# Varying a nanobody against an SseB N-terminal domain protein

The starting design is a 120-residue nanobody (VHH) set against a largely hydrophobic patch on an SseB protein N-terminal domain-containing protein from Clostridia. All structures here, and all judgments of whether a change strengthens, weakens or preserves binding, come from computation rather than measurement.

Target sequence, possibly a single domain: MNRFDDEDKIISQFQRVNDNEVMFATQSETIEAVYLSIHTEALWNNWINSSGKSDPPPDYYSPKDELMMDVMRVDDHAFVDKKGKIQNPTNAGESKLYKELKESGIQEIFSNAELIVNAKTLLSSEQDHNYLFYKSNFERVVSEHIKKLPLYQSNHIGYKTVLFVMDESSAYLQCENNKPNMDEAHEGEMIAGKPHLFFWDKNFVNVFLHSGIDYLIWYAPYKLLRTSQGIFELSKVVMFDCKTGNYDNLIKYNEERICSSEL

Starting nanobody: EVQLLESGGGLVQPGGSLRLSCAASGFTFRNYGMSWVRQAPGKGPEWVSAIMAFIGWAMYADSVKGRFTISRDNSKNTLYLQMNSLRAEDTAVYYCAKSKDFYGDEIDYRGQGTLVTVSS

Predicted starting complex, target first:
């Protein structure tokens, strides 16, 4: 198996993150050891890549640390299922064009290129880069991998489970406006608001907190906010100890007041 | 029990500087936003500055932007307010405050305060 496949590239990017860009949602010696085992290249050498046709899931395991890890991607774009149906309720208008392109065979002709639904001509920012897509995608992707936990446990008896989430979304804001105009917000004007603390959002954290996994790594390298005080970066990595951490202060955001800091 | 103990207040001339400190105990300091509130004699409380938990993003009242700097040291459980270019209207009792969440603007505890007097 090629060690430079998509998951290996994600781990390599994670390993270039500086320690001061990492946040531990709760403090524990064990979660710090998990971080080092994956982030430090010398310790990462103890891990085995099973993302091949001959190895069972999850994607990686470490006999030395008795850890196993599954890697997944989450974004904030409209999701289209295997039948070409858009699953997010705010984007019913997009599904027609996407189906026409897929059924025409254009997608098969450009199999190595991303399918470009020519979103710039048919989609507004309200249909991509919005909180509802972000929430729905996170719930769907992470839950799908949590459902595989019994399989992982049967493949690596006694190992602890790490979920690694590559979050490709940009930063969000809790806006002061009553449902801001997303198109106007993306014309370079500042939106007054507080940063959306994705790692403390009840709608996201509750997806995995009591799921039976031991640890979650939330890798979110694109959480940049342009503010009146300059450019502000949220933590690129947030580490969760899902079984021993204290998460009593999760925030319930008003979904109608969360807007993307991008298009 | 939450305890917030301010220090560093005193008498200073206009244009001078002071640094306030707030020693925190009785809670997991790094998990909560922190703020400074001031109360001038005969006036209501005025929010001055807040700093978020974890990510350290700071917010300021317009009256102090560019002159005051809030910071925190999670290893020492200490909140700071660097006050530069002080003016007579900055005379107040300054209170360290703990937020009930990460942002720092929803206060649930405050200290006893430290007096800052700006006078020629």
């Amino acid at each position: 198996m090629n060690r430079f496949d998509d998951e290996d590239k994600i781990i390599s990017q994670f390993q270039r993150v500086n320690d001061n860009e990492v946040m531990f949602a709760t403090q524990s010696e064990t979660i710090e050891a998990v971080y080092l085992s994956i982030h430090t290249e010398a310790l990462w050498n103890n891990w085995i890549n099973s993302s091949g046709k001959s190895d069972p899931p999850p994607d990686y395991y470490s006999p030395k640390d008795e850890l196993m890890m599954d890697v997944m991607r989450v974004d904030d774009h409209a999701f289209v299922d295997k039948k070409g149906k858009i699953q997010n309720p705010t984007n019913a208008g997009e599904s027609k064009l996407y189906k026409e392109l897929k059924e025409s065979g254009i997608q098969e002709i450009f199999s190595n290129a991303e399918l470009i639904v020519n979103a710039k001509t048919l989609l507004s920012s309200e249909q991509d880069h919005n909180y509802l897509f972000y929430k729905s995608n996170f719930e769907r992707v992470v839950s799908e991998h949590i459902k595989k936990l019994p399989l992982y446990q049967s493949n690596h008896i006694g190992y602890k489970t790490v979920l690694f989430v590559m979050d490709e979304s940009s930063a969000y804001l809790q806006c002061e406006n009553n449902k801001p105009n997303m198109d106007e917000a993306h014309e370079g004007e500042m939106i007054a608001g507080k940063p959306h603390l994705f790692f403390w959002d009840k709608n996201f954290v509750n997806v995995f907190l009591h799921s039976g996994i031991d640890y979650l790594i939330w890798y979110a390298p694109y959480k940049l906010l342009r503010t009146s005080q300059g450019i502000f970066e949220l933590s690129k990595v947030v580490m969760f100890d899902c079984k021993t951490g204290n998460y009593d202060n999760l925030i319930k955001y008003n979904e109608e007041r969360i807007c993307s800091s991008e298009l | 029990e939450v305890q917030l103990l301010e220090s560093g207040g005193g008498l200073v001339q206009p244009g001078g500087s002071l640094r306030l400190s707030c020693a925190a105990s009785g809670f997991t300091f790094r998990n909560y936003g922190m703020s400074w509130v001031r109360q001038a004699p005969g006036k209501g409380p005025e929010w001055v500055s807040a700093i978020m938990a974890f990510i350290g993003w700071a917010m300021y009242a317009d009256s102090v932007k560019g002159r005051f700097t809030i910071s925190r040291d999670n290893s020492k459980n200490t909140l700071y307010l660097q006050m530069n270019s002080l003016r007579a209207e900055d005379t107040a009792v300054y209170y360290c405050a703990k937020s009930k969440d990460f942002y720092g603007d929803e206060i649930d505890y405050r200290g006893q305060g430290t007096l800052v007097t700006v006078s020629s």

Numbering is sequential along each chain and follows no antibody scheme.

In the binder's CDR2 loop, Met52 rests on target Pro195, Phe54 on target Met23 and Phe199, and Ile55 on target Phe232 and Leu234. Binder Trp57 covers target Pro195, Leu225 and Phe232.

In CDR3, Phe102 meets target Leu197, Trp200 and Ile251. Binder Tyr103 lies among target Lys194, Pro195, Leu197 and Tyr253, hydrogen bonding to Tyr253 and the Pro195 backbone, while binder Asp105 forms a salt bridge with target Lys194. From CDR1, Tyr32 touches and hydrogen bonds to target Asn249.

Each candidate is compared with the working design, the best so far.

## Trp57Phe/Tyr103Thr

Predicted affinity is lower with Trp57Phe/Tyr103Thr. Phenylalanine offers less surface than the tryptophan spanning target Pro195, Leu225 and Phe232, and threonine lacks the reach of the tyrosine that meets target Tyr253. The candidate cannot be placed reliably, however, so its contacts are unknown, and neither change can be blamed alone. Both are discarded.

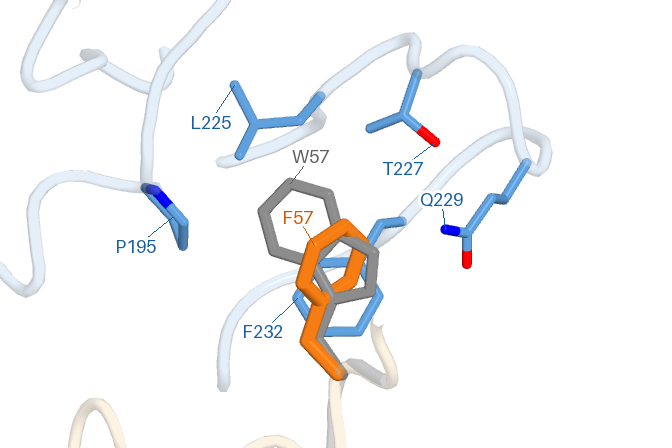
Trp57Phe overlaid on the earlier pose, with the old side chain gray, the new one orange, and target Pro195, Leu225, Thr227, Gln229 and Phe232 blue. These views use one predicted model apiece and draw its polar contacts as dashes; the text follows the consensus of the predictions, so the two can differ.

## Tyr32Leu

Tyr32Leu leaves predicted affinity about the same. Leucine has no hydroxyl to bond with target Asn249, and it keeps no consistent contact with the target. The tyrosine's interaction therefore seems to contribute little, perhaps because water can satisfy the same polar groups. The working design keeps Tyr32.

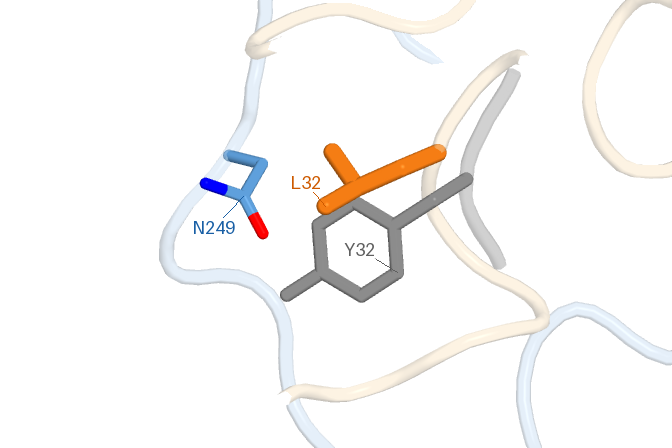
Tyr32Leu beside target Asn249.

## Trp57Leu/Phe102Tyr

Together, Trp57Leu/Phe102Tyr is expected to make little difference. Binder Leu57 still touches target Phe232 but leaves Pro195 and Leu225. Binder Tyr102 preserves the packing against target Leu197, Trp200 and Ile251 and adds a hydrogen bond to Trp200. The nanobody also moves, breaking the bond from its Tyr32 to target Asn249. Gains and losses may cancel, or each may be small. The pair is not adopted.

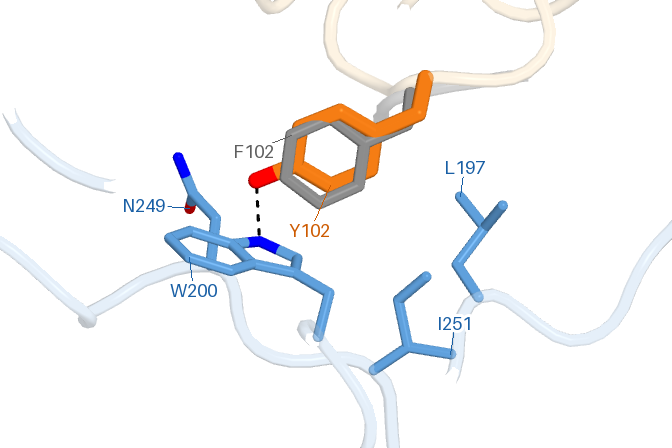
Phe102Tyr among target Leu197, Trp200, Asn249 and Ile251.

## Phe54Gly/Tyr103Phe

The pair Phe54Gly/Tyr103Phe is expected to hurt. Glycine removes the ring lying against target Met23 and Phe199, while phenylalanine removes the hydroxyl from a residue that hydrogen bonds to target Pro195 and Tyr253. Either loss could matter, and there is no dependable model of this complex to help tell them apart. The starting design stands.

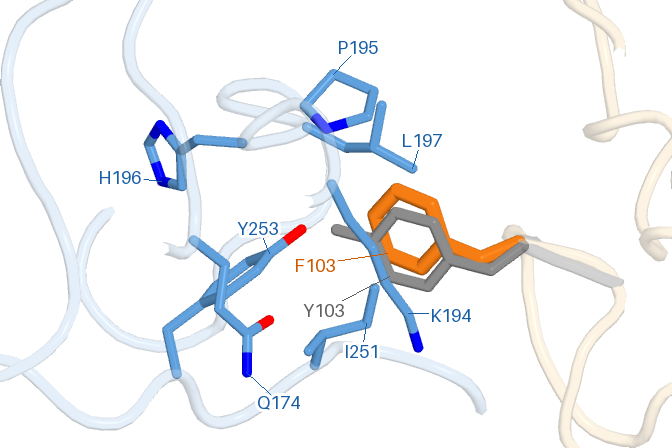
Tyr103Phe overlaid on the earlier pose, near target Lys194, Pro195, Leu197 and Tyr253.

## Ala58Arg

With Ala58Arg, predicted affinity is higher. Both alanine and arginine only graze target Gln229 from this CDR2 position, so the local contacts do not explain the gain. The nanobody settles differently, with the backbone of its Asn31 replacing Tyr32 as a hydrogen bond partner for target Asn249, and the effect may be indirect. Arg58 joins the working design.

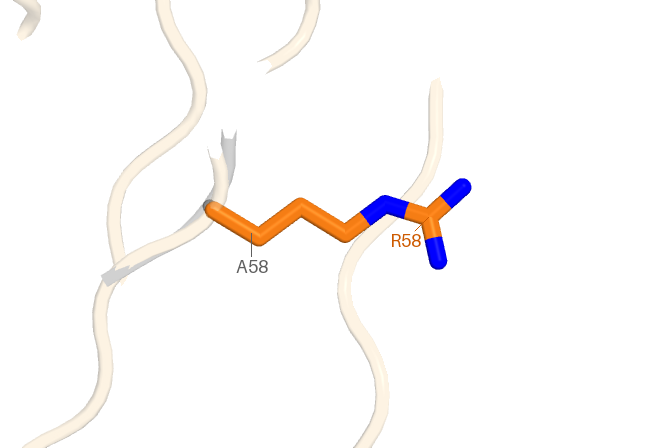
Ala58Arg with the previous binder overlaid on the new pose and no target residue near enough to draw.

## Gly56Asn/Phe102Pro

Predicted affinity is much higher for Gly56Asn/Phe102Pro. Binder position 56, in CDR2, makes no lasting target contact before or after. In the working design, Phe102 lies against target Leu197, Phe199 and Trp200, whereas proline meets Leu197, Trp200 and Ile251. As the nanobody repositions, its Phe54 gains contact with target Phe199 and Trp200, and its Ile55 with target Leu234.

Proline is compact and nonpolar and restricts the backbone, so it may steady CDR3 while letting CDR2 sit closer. Asn56 could also reshape its own loop, and the credit belongs to the pair. Both changes are carried forward.

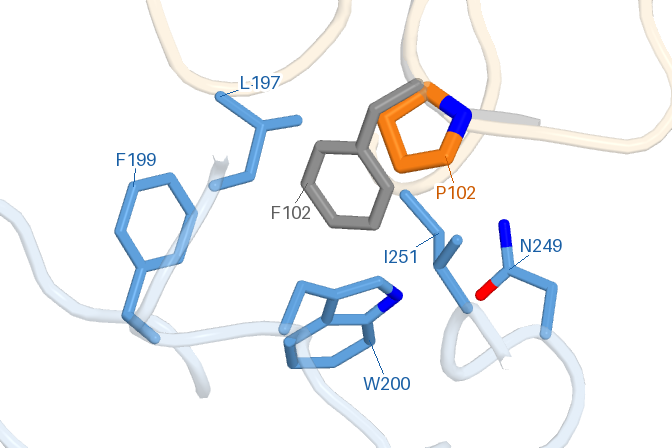
Phe102Pro against target Leu197, Phe199, Trp200, Asn249 and Ile251.

## Phe54Gly

On its own, Phe54Gly is expected to hurt greatly. The ring's contacts with target Met23, Phe199 and Trp200 give way to a hydrogen bond from the glycine backbone to target Ser235. In the altered pose, binder Tyr103 also loses touch with target Ile251. A backbone bond appears to be a poor substitute for burying a ring among methionine and aromatic side chains. Phe54 stays.

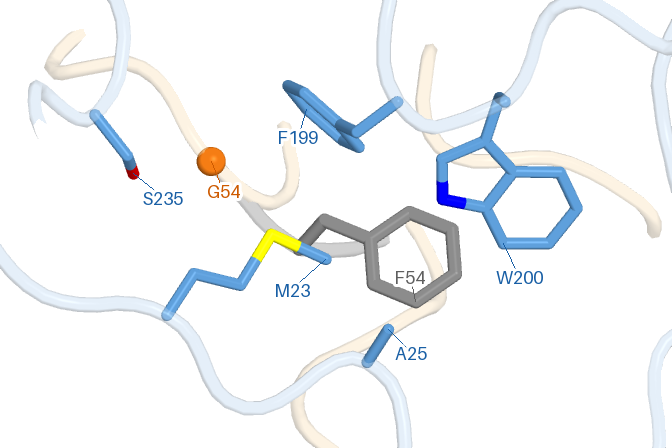
Phe54Gly with target Met23, Ala25, Phe199, Trp200 and Ser235.

## Arg30Leu/Met59Tyr

Arg30Leu/Met59Tyr is predicted to be roughly neutral. In CDR1, Arg30 hydrogen bonds to the backbone of target Phe24 and Ala25; leucine has no side-chain donor and merely brushes target Ala25 and Gln27. In CDR2, Tyr59 reaches target Glu114 and Leu115 and bonds to the Leu115 backbone, where methionine has no stable contact. Binder Trp57 also picks up target Pro195. The new contacts may offset the lost bonds, but neither change is kept.

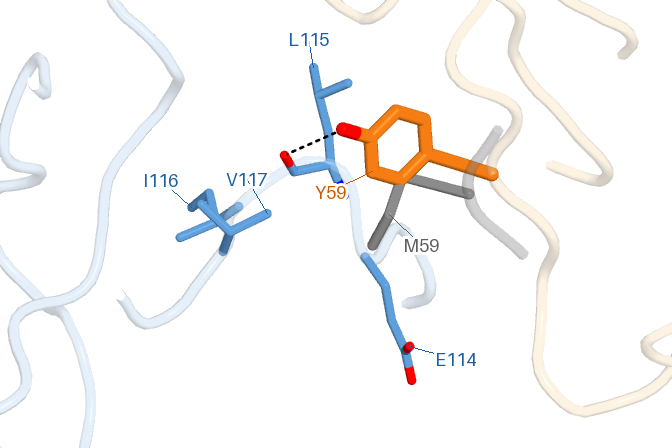
Met59Tyr alongside target Glu114, Leu115, Ile116 and Val117.

## Trp57Leu

Predicted affinity is lower when Trp57Leu is made alone. Tryptophan in the working design rests on target Phe232, and leucine touches both Phe232 and Pro195. The binder shifts so that Phe54 reaches target Leu197 and Ile55 reaches target Pro195, yet these additions do not compensate. A broad aromatic face may suit the site better. The earlier neutral result with Leu57 involved a second change and a different working design, either of which could mask a cost. Trp57 remains.

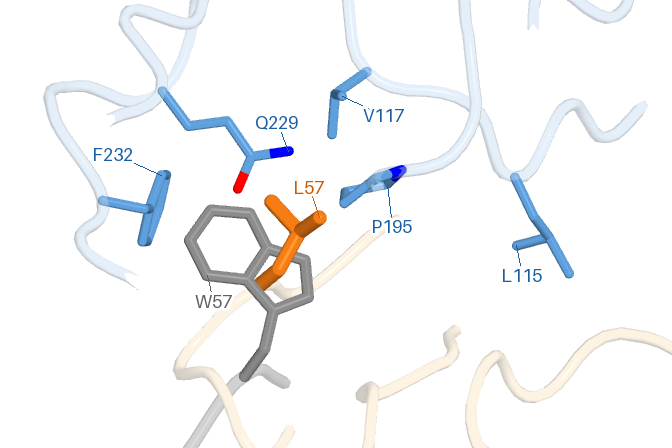
Trp57Leu near target Leu115, Val117, Pro195, Gln229 and Phe232.

## Phe54Gly/Met59Asp

Phe54Gly/Met59Asp gives a far lower predicted affinity. Glycine again exchanges the packing on target Met23, Phe199 and Trp200 for a backbone bond to target Ser235. Binder Asp59, like methionine, finds no regular partner, while a shift brings binder Arg30 against target Phe24. Since Phe54Gly alone produces a similarly large drop, the missing ring is the likely cause. The candidate is set aside.

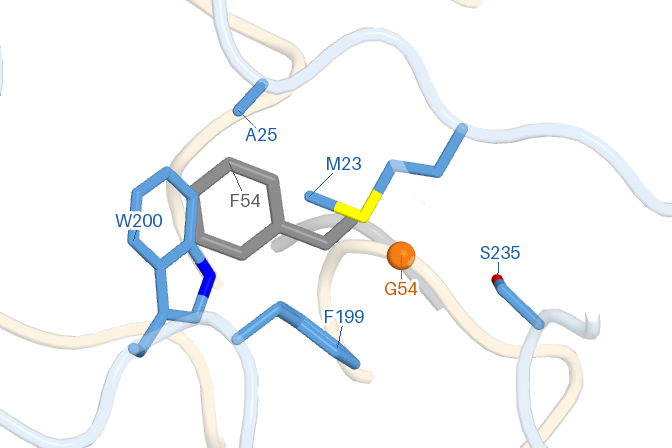
Phe54Gly in this pair, with target Met23, Ala25, Phe199, Trp200 and Ser235.

## Arg30Phe/Phe54Trp

Combining Arg30Phe/Phe54Trp is expected to hurt severely. Binder Phe30 leans on target Gln27 but cannot reproduce arginine's bonds to the target backbone. Binder Trp54 keeps target Met23, Phe199 and Trp200 as neighbors, although the nanobody moves. The larger ring may fit poorly, the lost bonds may matter, or both. The working design is unchanged.

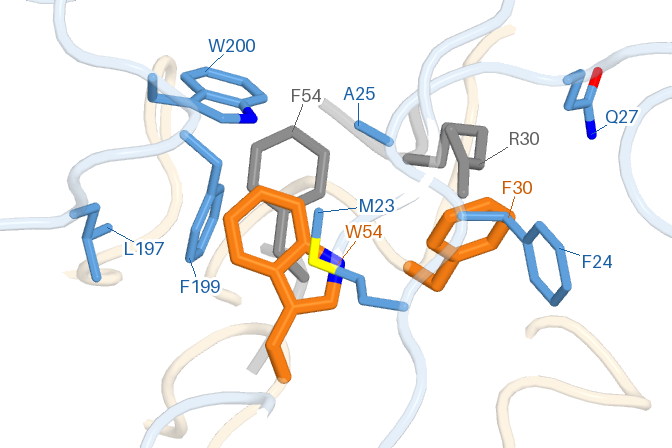
Arg30Phe/Phe54Trp near target Met23, Phe24, Ala25, Gln27, Phe199 and Trp200.

## Trp57Ala

Trp57Ala lowers predicted affinity. Alanine still touches target Phe232 after the binder adjusts, but a methyl group covers much less surface than an indole ring. The extent of the contact probably matters as well as its presence, and tryptophan is retained.

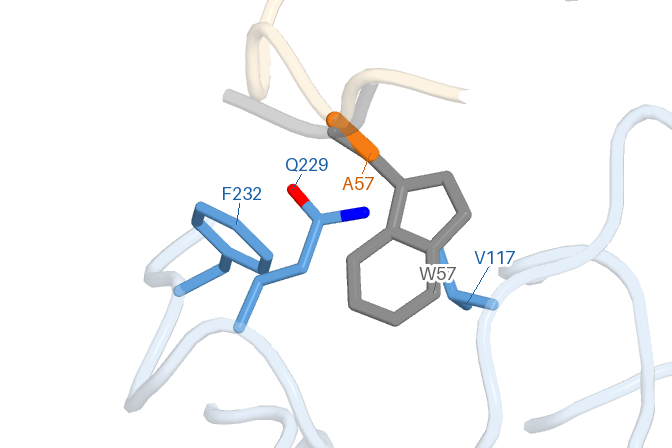
Trp57Ala by target Val117, Gln229 and Phe232, with the previous binder overlaid on the new pose.

## Trp57Val

For Trp57Val, predicted affinity is lower. Valine maintains contact with target Phe232, and a change of pose brings binder Ile55 onto target Pro195. Leucine, alanine and valine all fall short as single changes, which suggests that being nonpolar is not enough without tryptophan's size or flat shape. Valine is not adopted.

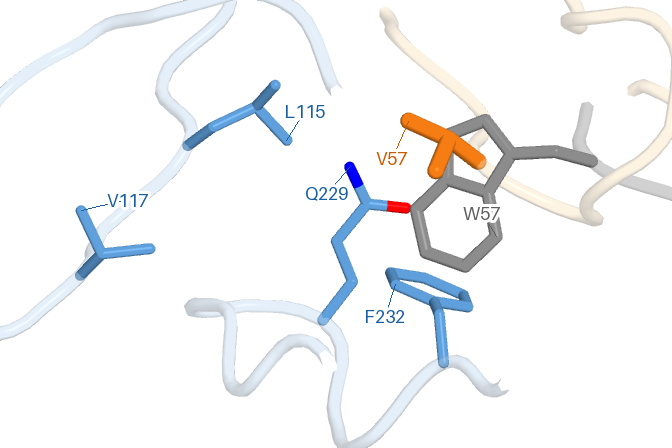
Trp57Val with target Leu115, Val117, Gln229 and Phe232.

## Tyr32His

Predicted affinity holds about level with Tyr32His. Histidine's ring rests against target Asn249 as tyrosine's does, and the backbone of binder Lys100 gains a hydrogen bond to the same residue. Together with the leucine result, this points to a tolerant position. Tyr32 stays in place.

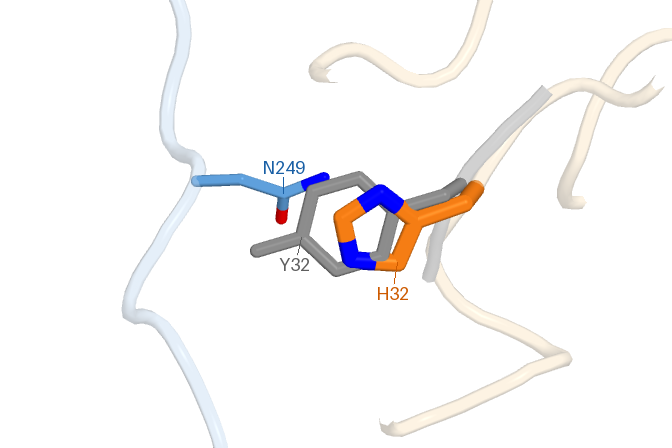
Tyr32His next to target Asn249.

## Tyr103Asp

Tyr103Asp is expected neither to help nor to hurt appreciably. Tyrosine contacts target Lys194, Pro195, Leu197, Ile251 and Tyr253, with hydrogen bonds to Tyr253 and the Pro195 backbone. Aspartate retains only Lys194, whose positive charge may suit it, and bonds to target Gln174.

The binder also moves, placing Met52 against target Lys194 and Ile55 against target Pro195 and Leu197. CDR2 thus covers part of the vacated surface, which may explain why so well connected a residue can be replaced. The working design keeps tyrosine.

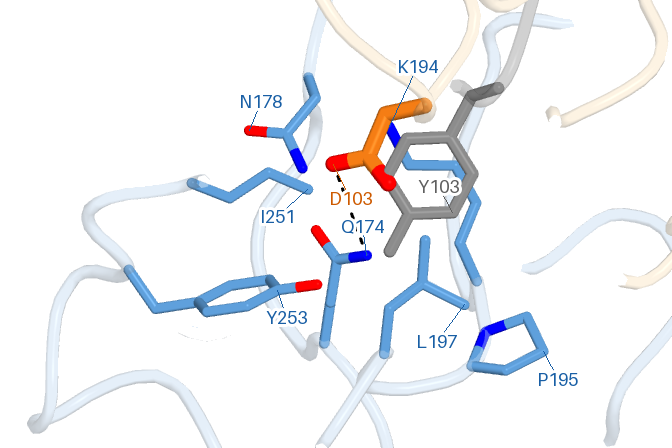
Tyr103Asp among target Gln174, Lys194, Pro195, Leu197, Ile251 and Tyr253.

## Arg30Tyr/Pro102Ser

The changes Arg30Tyr/Pro102Ser are expected to hurt. Binder Tyr30 trades arginine's bonds to target Phe24 and Ala25 for packing on target Thr26 and Gln27 and a bond to the Gln27 backbone. Binder Ser102 only skims target Leu197, Trp200, Asn249 and Ile251. A small polar residue plausibly suits this mostly hydrophobic spot less well than proline, though its effect is not isolated. Neither change is taken up.

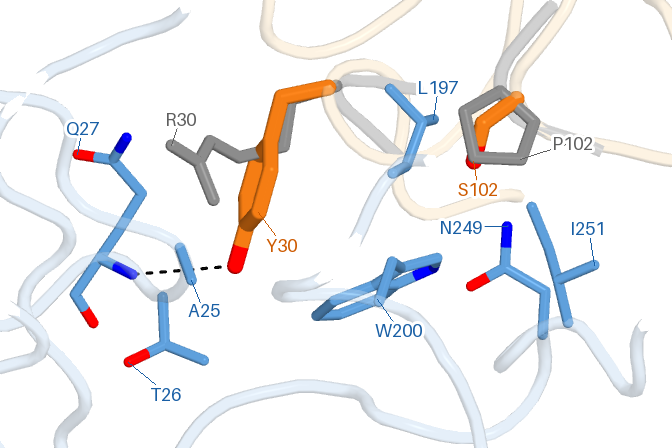
Arg30Tyr/Pro102Ser with target Ala25, Thr26, Gln27, Leu197, Trp200, Asn249 and Ile251.

## Gly56Asn/Ala58Arg/Phe102Pro and what the target favors

The best design carries Gly56Asn/Ala58Arg/Phe102Pro. Its predicted affinity is far higher than that of the starting design, and its interface is modelled with confidence.

Final nanobody: EVQLLESGGGLVQPGGSLRLSCAASGFTFRNYGMSWVRQAPGKGPEWVSAIMAFINWRMYADSVKGRFTISRDNSKNTLYLQMNSLRAEDTAVYYCAKSKDPYGDEIDYRGQGTLVTVSS

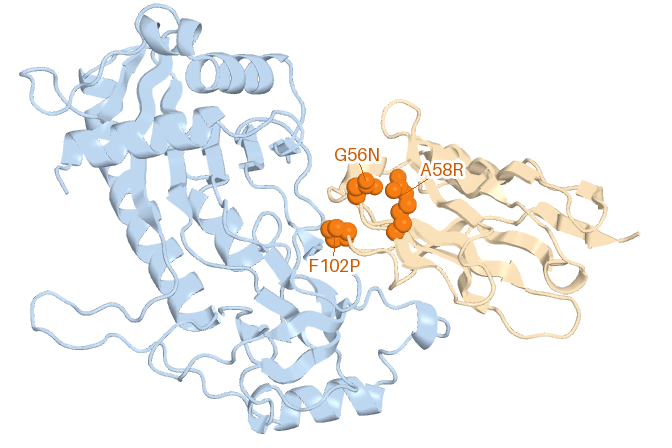
The final complex, with the target pale blue, the binder pale orange and the side chains changed by Gly56Asn/Ala58Arg/Phe102Pro as orange spheres.

The predictions favor a binder that covers the target's hydrophobic patch with closely fitting CDR2 and CDR3 side chains. The clearest preference is for phenylalanine at binder position 54, against target Met23, Phe199 and Trp200. Next comes tryptophan at 57, on target Phe232. At 102, they favor a nonpolar ring against target Leu197, Trp200 and Ile251, with proline faring best when accompanied by Asn56. Arg58 is also expected to help, despite having little direct contact.

Polar contacts surround this core. Binder Arg30 bonds to the backbone of target Phe24 and Ala25, binder Thr28 and Asn31 to target Asn246, and binder Asp105 to target Lys194. None of these residues is varied alone, nor are the hydrophobic Met52 and Ile55, so their individual worth is uncertain. Binder position 32 accepts leucine or histidine, and 103 accepts aspartate with a shift in pose.

The predictions argue most strongly against glycine at 54, and also against smaller aliphatic residues at 57. Tryptophan at 54, serine at 102 and aromatic residues at 30 warrant caution, though the evidence against them comes only from paired changes.